# Reshaping a minibinder against a flavodoxin-like protein

The target was a flavodoxin-like domain-containing protein from Lachnospiraceae, and the sequence used may represent one domain of it.

Target sequence: MSKTVVIYKSKTGFTRRYAQWIAEETGCDLFPYEQREKVDFSRYDTVLYGGGFYAGTIGGLKWFKKKLPELSGKKTAVFATGSTPANTPEAEKAMKQNFTPEEREQLKTFYLQSGLDYEKMGGADKFLMSMFRGMMKKTEGEDSEMYRAISTSHDNSSREFLKELFDWLKNG

The starting binder, a three-helix miniprotein of 63 residues: SDEERRELAEEFGRDAFELRRRFRRAGGSVDDPEALDRVIDRYVDARLARFDRELYRAVLAAV

Predicted starting complex, target first:
Amino acid sequence: MSKTVVIYKSKTGFTRRYAQWIAEETGCDLFPYEQREKVDFSRYDTVLYGGGFYAGTIGGLKWFKKKLPELSGKKTAVFATGSTPANTPEAEKAMKQNFTPEEREQLKTFYLQSGLDYEKMGGADKFLMSMFRGMMKKTEGEDSEMYRAISTSHDNSSREFLKELFDWLKNG
Amino acid sequence: SDEERRELAEEFGRDAFELRRRFRRAGGSVDDPEALDRVIDRYVDARLARFDRELYRAVLAAV
Repeated sequence: MSKTVVIYKSKTGFTRRYAQWIAEETGCDLFPYEQREKVDFSRYDTVLYGGGFYAGTIGGLKWFKKKLPELSGKKTAVFATGSTPANTPEAEKAMKQNFTPEEREQLKTFYLQSGLDYEKMGGADKFLMSMFRGMMKKTEGEDSEMYRAISTSHDNSSREFLKELFDWLKNG
Repeated sequence: SDEERRELAEEFGRDAFELRRRFRRAGGSVDDPEALDRVIDRYVDARLARFDRELYRAVLAAV
């Protein structure tokens, strides 16, 4: 059985929830982002990094990308959590903009629909979300699905969004 | 391009950090919706006047 590690960065808990669901299913080792430097990659055949979307970027992804040379030959993936509905062109663009073509050849990506929890956000994150809502309102309109998806707290997380990731883990 | 979208997303994050810092120095609170709306509206208007709306739309889809 191959050894798997998941490293995750979570601000309001959604990415942590998905990382925990992966560990429950696979028995993998889990490291929060704050302990990322303790990871000995030589112990693992499969490496996953998970982050939440933050103003169009995946949190902590720059650090993980710097590790990719060490991960040559390993089964490698990034999963990202966001409130944008899964299986939409918007979610696909959001994932694509975070990787170069070369990086996409080395690693697999998974988008995991989650939600927004404004009550758990710090003041800085609330401010950023206000900017994001303002931009979305002007570009998409108040009646758009995209605007409404970020207007209030909600949770659409589901283990079912992990199906492709679990299939990928099994098929080598 | 994907590179342009990525760079704009990072710029947006830096703008948010800087604007929040200035807002707080002026005595603003994120729990005051009218003050926040005024600052955000000014930023949004200035930003969109300078940039391709389609590029911003691609970035804003990533929450």

The site centered on a helical stretch of the target rich in phenylalanine and methionine, including F127, M131, F132, M135 and M136. Beside it lay target loops around G56 and S83, and a polar rim that included K96, Q97, K138 and E140.

In each trial, a script made one or more swaps in the working design, meaning the best binder so far. All structures and changes in binding were computed predictions, and none was checked by experiment.

## The binder's helices against the hydrophobic face

Trial 1 made F12L+I40V+V44F. Binder F12 had touched target A55, L128, M131, F132 and M135, while I40 lay against target F127, S130 and M131, and V44 against target G134, M135 and K138. The variant ranked worse and could not be placed reliably on the target. Shrinking two interface side chains while enlarging a third may have spoiled the fit, but no single swap could be blamed.

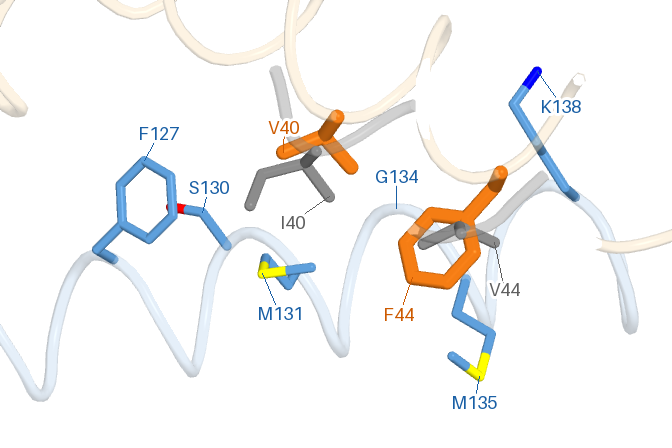
V44F and I40V near target F127, M131 and M135, with old side chains in gray, new ones in orange and target residues in blue. In every panel, a dashed line is a polar contact in that particular model; the text counts only contacts that most of the models share.

Trial 2 tested I40L alone, at the binder position facing target F127, S130 and M131. Predicted affinity fell sharply, and the binding arrangement became uncertain. Leucine matches isoleucine in size but branches one carbon farther from the backbone, so shape probably mattered here beyond simple hydrophobicity.

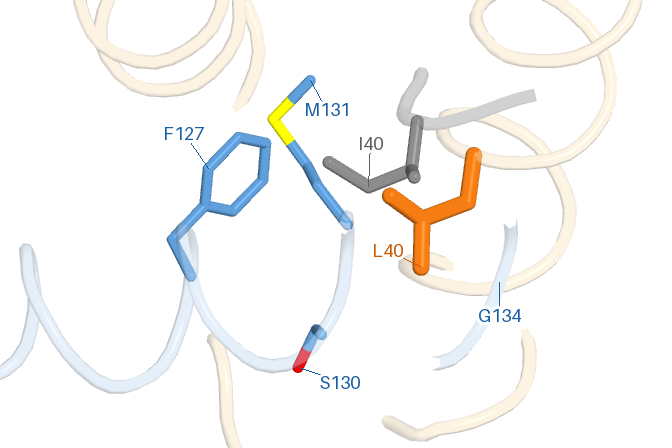
I40L beside target F127, S130, M131 and G134.

Trial 3 combined R5L+V44Q+L60F. Binder R5 had touched target Q97, V44 the patch around target G134, and L60 target F132, M135 and M136. The calculation strongly disfavored the set and gave no dependable complex. A polar glutamine and a bulky phenylalanine could each have disturbed close hydrophobic packing.

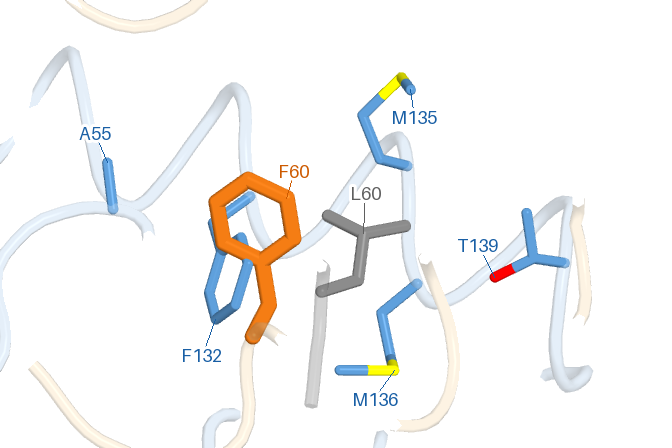
L60F near target F132, M135 and M136, with the variant superimposed on the earlier design's pose.

In trial 4, E3S+L36D+V44W changed binder E3, which had no lasting target contact, L36, which rested on target F127 and S130, and V44, next to target G134, M135 and K138. The swaps were predicted to diminish binding, and the binder's position was unresolved. A charge beside an aromatic ring and an oversized tryptophan were both plausible causes.

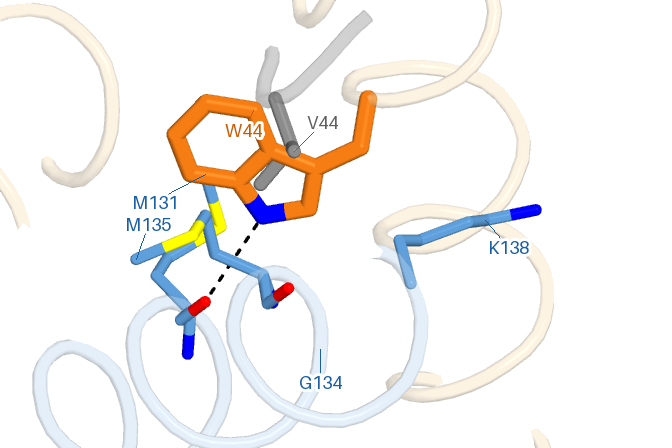
V44W beside target M131, G134, M135 and K138.

## Along the first helix

Trial 5 made R20Y. Binder R20 had hydrogen-bonded to the backbone of target G123 and lain along G123, A124 and F127. The variant ranked better and became the working design. Tyrosine kept the same neighbors without the hydrogen bond. Elsewhere, binder V30 reached target K126 and binder V39 reached target F127, although binder R57 lost its salt bridge to target E90. Glycine and alanine leave a helix surface exposed, and a flat ring probably covered it better than a flexible arginine had.

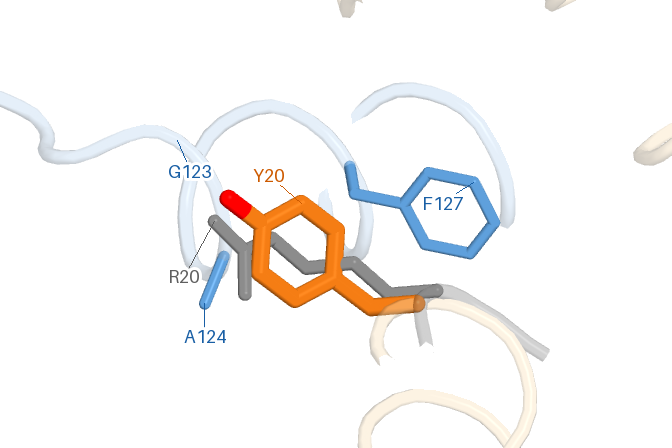
R20Y against target G123, A124 and F127.

Trial 6, E10W, replaced a binder glutamate that formed a salt bridge with target K62 in the working design. The modelled interface deteriorated. Tryptophan touched target T57 instead, and binder R5 came close to the like-charged target K93. Binder F51 gained contact with target M135 and T139 as binder L48 left M135. The added packing apparently did not repay the poorer electrostatics.

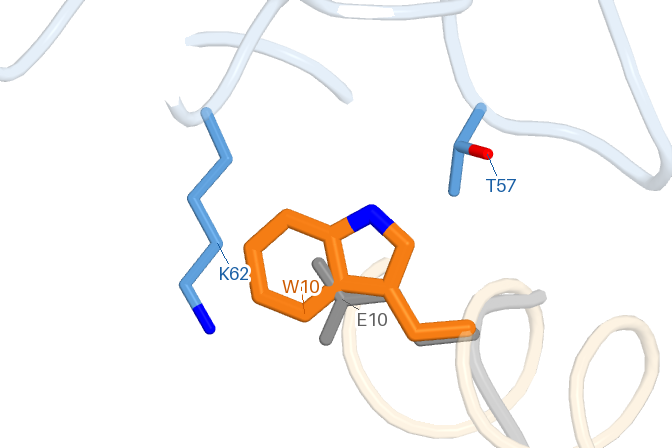
E10W with target T57 and K62.

Trial 7 brought E10D+Y20L+P33A. Binder E10 had paired with target K62, Y20 had covered target G123, A124 and F127, and P33 had no regular partner. The variant ranked far worse, with no trustworthy placement. Losing the ring may have hurt, as may shortening the acid or removing a proline near the start of the second helix.

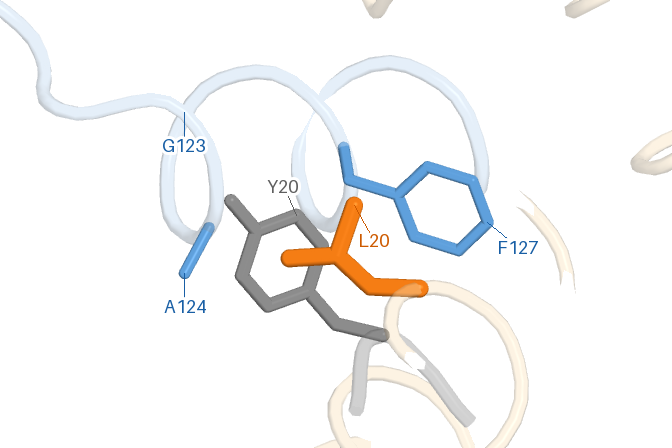
Y20L near target G123, A124 and F127.

## The third helix and the tail

Trial 8 made A62V in the binder's tail, where alanine touched target A94 and shared a backbone hydrogen bond with target G56. Predicted affinity was essentially unchanged, and the swap was not kept. Valine touched target F53 and A94 but lacked the hydrogen bond, so gain and loss may have cancelled.

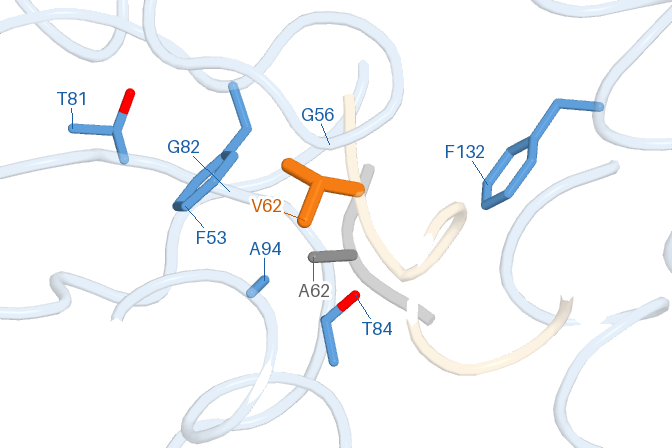
A62V among target F53, G56, A94 and F132.

Trial 9 joined I40V+R53P+A62M. Binder I40 had met target F127, S130 and M131, R53 had grazed target K138 and T139, and A62 had engaged target G56 and A94. The variant ranked about level, leaving the working design in place. Valine lost target F127, proline rested on T139, and methionine only brushed F53, S83 and F132. Binder F51 took over from L48 at target M135 and also met T139. The neutral total could have hidden opposing effects.

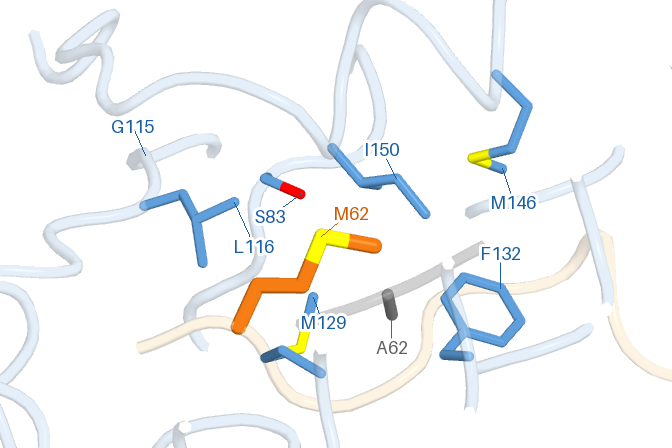
A62M near target S83, M129 and F132, with the old binder overlaid on the new pose.

Trial 10 tested R53L, replacing a binder arginine in only marginal contact with target K138 and T139. It was disfavored by the calculation. Leucine settled against target T139, but binder D2 lost target K96 and binder L48 lost target M135. One local gain may thus have cost packing elsewhere.

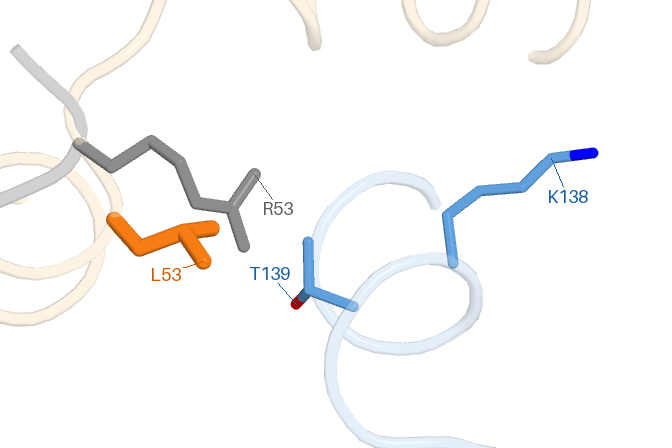
R53L beside target K138 and T139.

## Around target F127, M131 and M135

Trial 11 made L36M+D41Y+Y43R on the binder's second helix. L36 had touched target F127 and S130, D41 had no steady partner, and Y43 had leaned on target M131. Predicted affinity dropped steeply, and no reliable complex emerged. Aromatic rings pack well against methionine, so the charged arginine was a reasonable suspect, though it was never tested alone.

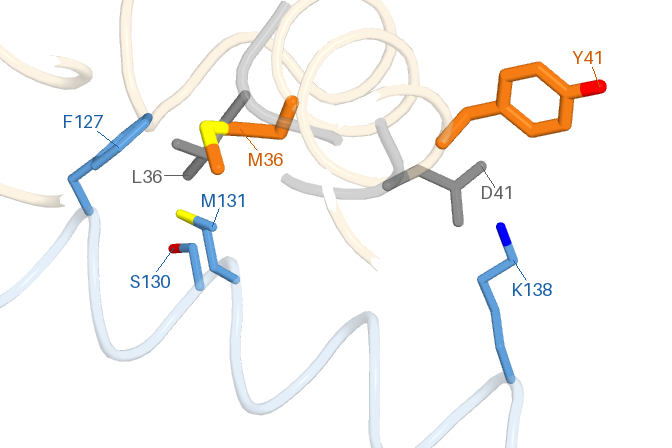
L36M and D41Y near target F127, S130, M131 and K138.

In trial 12, Y20A+Y56R replaced two binder tyrosines, the first lying over target G123, A124 and F127 and the second against target M135. The pair ranked far worse and left the docking uncertain. Both swaps removed rings from largely nonpolar surfaces, and either could have been responsible.

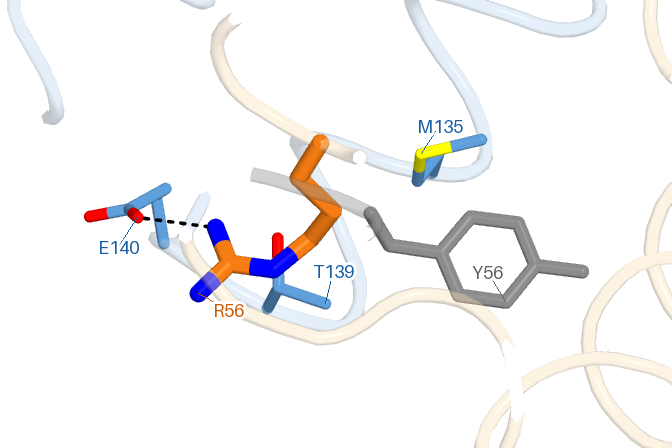
Y56R near target M135, T139 and E140.

Trial 13 combined D2E+E10Y+I40L. Binder D2 had touched target K96, E10 had paired with target K62, and I40 had faced target F127, S130 and M131. The set was predicted to diminish binding greatly, and its geometry could not be trusted. I40L had done similar damage alone in the starting design and might have sufficed here.

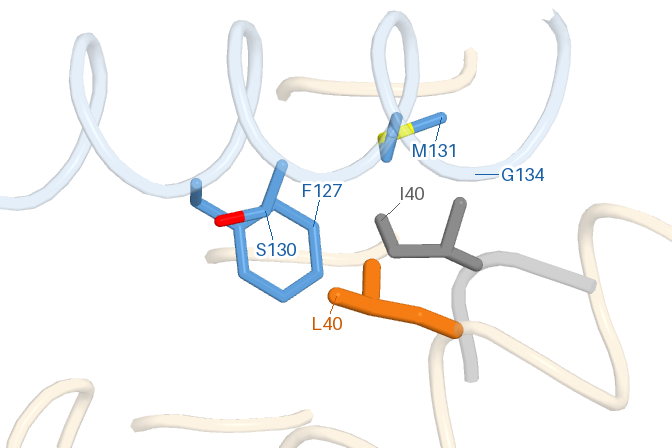
I40L with target F127, S130, M131 and G134.

Trial 14 made I40M+V44L at the binder positions spanning target F127, S130 and M131, and target G134, M135 and K138, respectively. Predicted affinity fell. Both new side chains kept those neighbors, while binder L48 lost target M135. The contacts explained little, though longer side chains may have fitted less snugly between the helices.

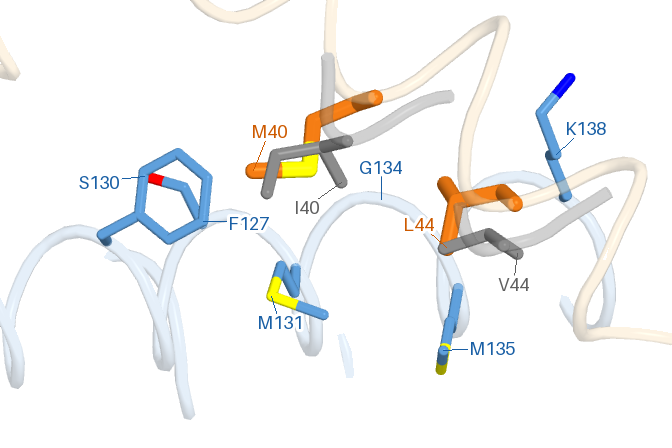
V44L and I40M along target F127, M131, G134 and M135.

## Target F132 and the neighboring loops

Trial 15 introduced F12I+R53P+L60V. In the working design, binder F12 touched target A55, L128, M131 and M135, R53 skimmed target K138 and T139, and L60 met target F132 and M135. The modelled interface improved, and all three swaps were carried forward.

Binder I12 now touched target F132, P53 only grazed target T139, and V60 reached target F132, M136, M146 and I150. Binder R5 gained a hydrogen bond to target Q97, and binder Y56 and R57 met target F132 and M136, respectively. Binder D45 lost its salt bridge to target K138, and binder L48 left target M135. Smaller side chains may have let the binder settle closer, but the credit belonged to the combination.

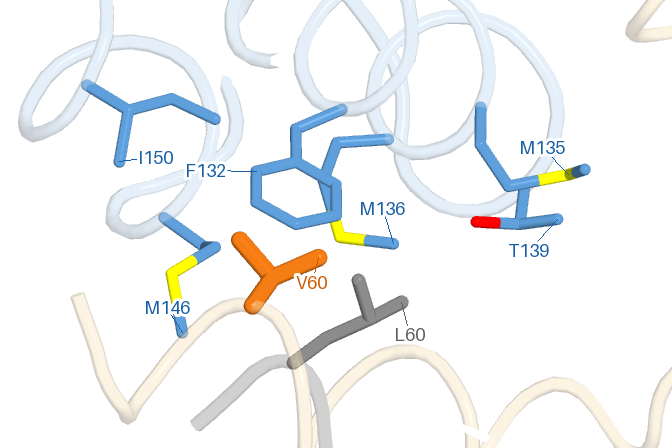
L60V among target F132, M136, M146 and I150.

Trial 16 tested A62M alone, where the binder's backbone hydrogen-bonded to that of target G56. The variant ranked worse. Methionine touched target F53, but the hydrogen bond disappeared and binder Y56 lost target F132. Binder D45 regained target K138 and binder L48 met target T139, evidently without compensating. The long side chain probably displaced the tail.

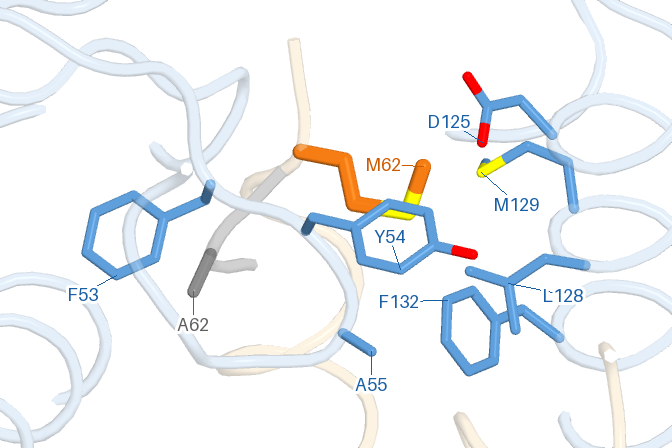
A62M near target F53, A55 and F132, with the old binder superimposed on the new pose.

## The two ends of the interface

Trial 17 paired Y20L+A61S. Binder Y20 had covered target G123, A124 and F127, while A61 touched target E90 and made a backbone hydrogen bond to target T84. The calculation heavily disfavored the pair and found no convincing placement. Loss of the tyrosine was again a likely contributor, although the serine could not be cleared.

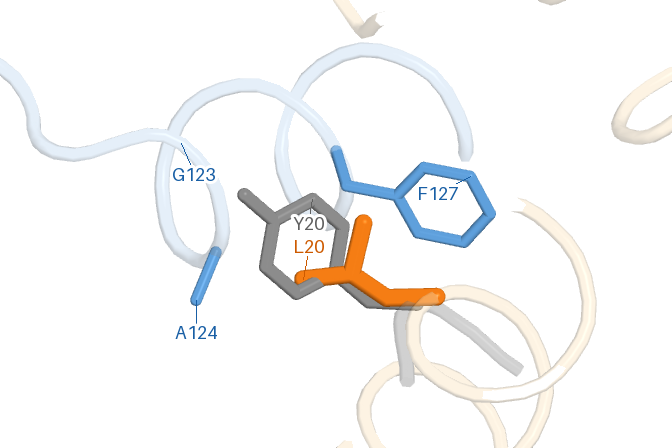
Y20L beside target G123, A124 and F127.

Trial 18 made A9S+E18R. Binder A9 had made only glancing contact with target A55 and G56, and E18 had no persistent target contact. Predicted affinity rose sharply, and both swaps entered the working design. Serine rested against target G56 and hydrogen-bonded to target Q97 and the backbone of target A55, while R18 still had no steady partner. A small hydroxyl that can both donate and accept hydrogen bonds was the likelier cause, but an effect of R18 on overall charge or helix stability remained possible.

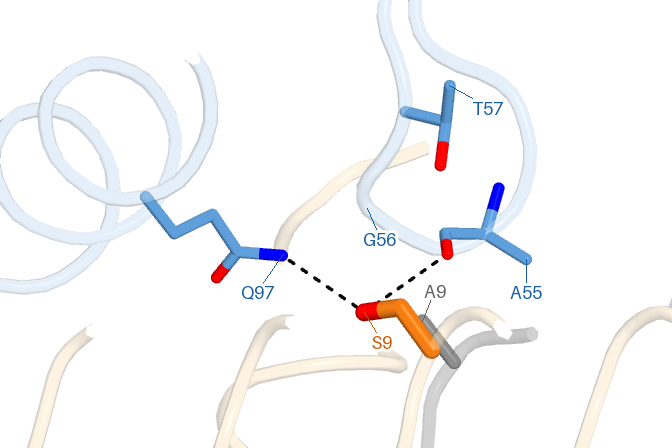
A9S with target A55, G56, T57 and Q97.

Trial 19 applied I12F+Y20L, at binder positions touching target F132 and the target G123, A124 and F127 patch, respectively. The modelled interface deteriorated markedly. Phenylalanine met target F132 and M135, while leucine kept A124 and F127 but missed G123. Binder S9 lost its hydrogen bond to target Q97, and binder V30 and Y56 lost target K126 and F132, although binder D45 again paired with target K138. The spread of changes suggested a shifted binder, to which either swap could have contributed.

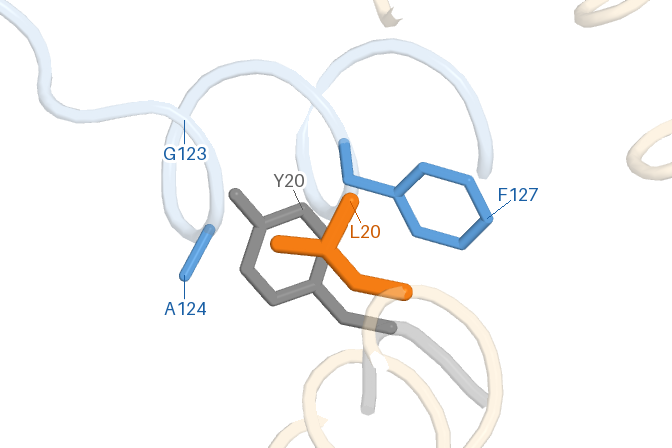
Y20L facing target G123, A124 and F127.

## The whole interface

The best design came from trial 18. It carried A9S+F12I+E18R+R20Y+R53P+L60V, ranked far better than the start, and had a confidently predicted interface.

Final sequence: SDEERRELSEEIGRDAFRLYRRFRRAGGSVDDPEALDRVIDRYVDARLARFDPELYRAVVAAV

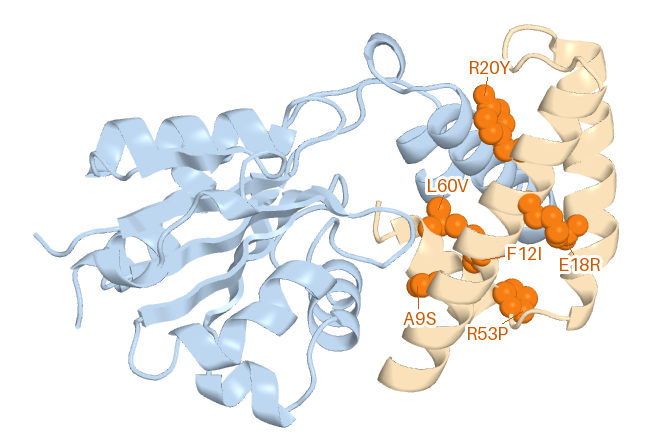
The final complex, with the target in pale blue, the binder in pale orange and side chains that differ from the start as orange spheres.

The predictions favored a binder that covered the target's hydrophobic helix with closely fitted side chains. Around target F127, that meant tyrosine at binder position 20, supported by nonpolar L19, F23, V30, L36 and V39. Along target M131 and M135, it meant β-branched I40 and V44 with aromatic Y43 and Y56 on the binder. Near target F132, compact binder I12 and V60 were favored in combination with P53.

Polar contacts completed the favored arrangement. Binder S9 linked target A55 and Q97, binder R5 also bonded to Q97, and binder R57 paired with target E140. The binder's small tail residues, A61, A62 and V63, offered their backbone to target T84, G56 and S83.

The calculations argued against leucine at binder positions 40 and 53 and tryptophan at 10, and found no benefit in enlarging A62. Every variant that removed binder Y20, enlarged V44 or put a charge at 36, 43 or 56 also ranked lower, although those warnings came only from combined swaps.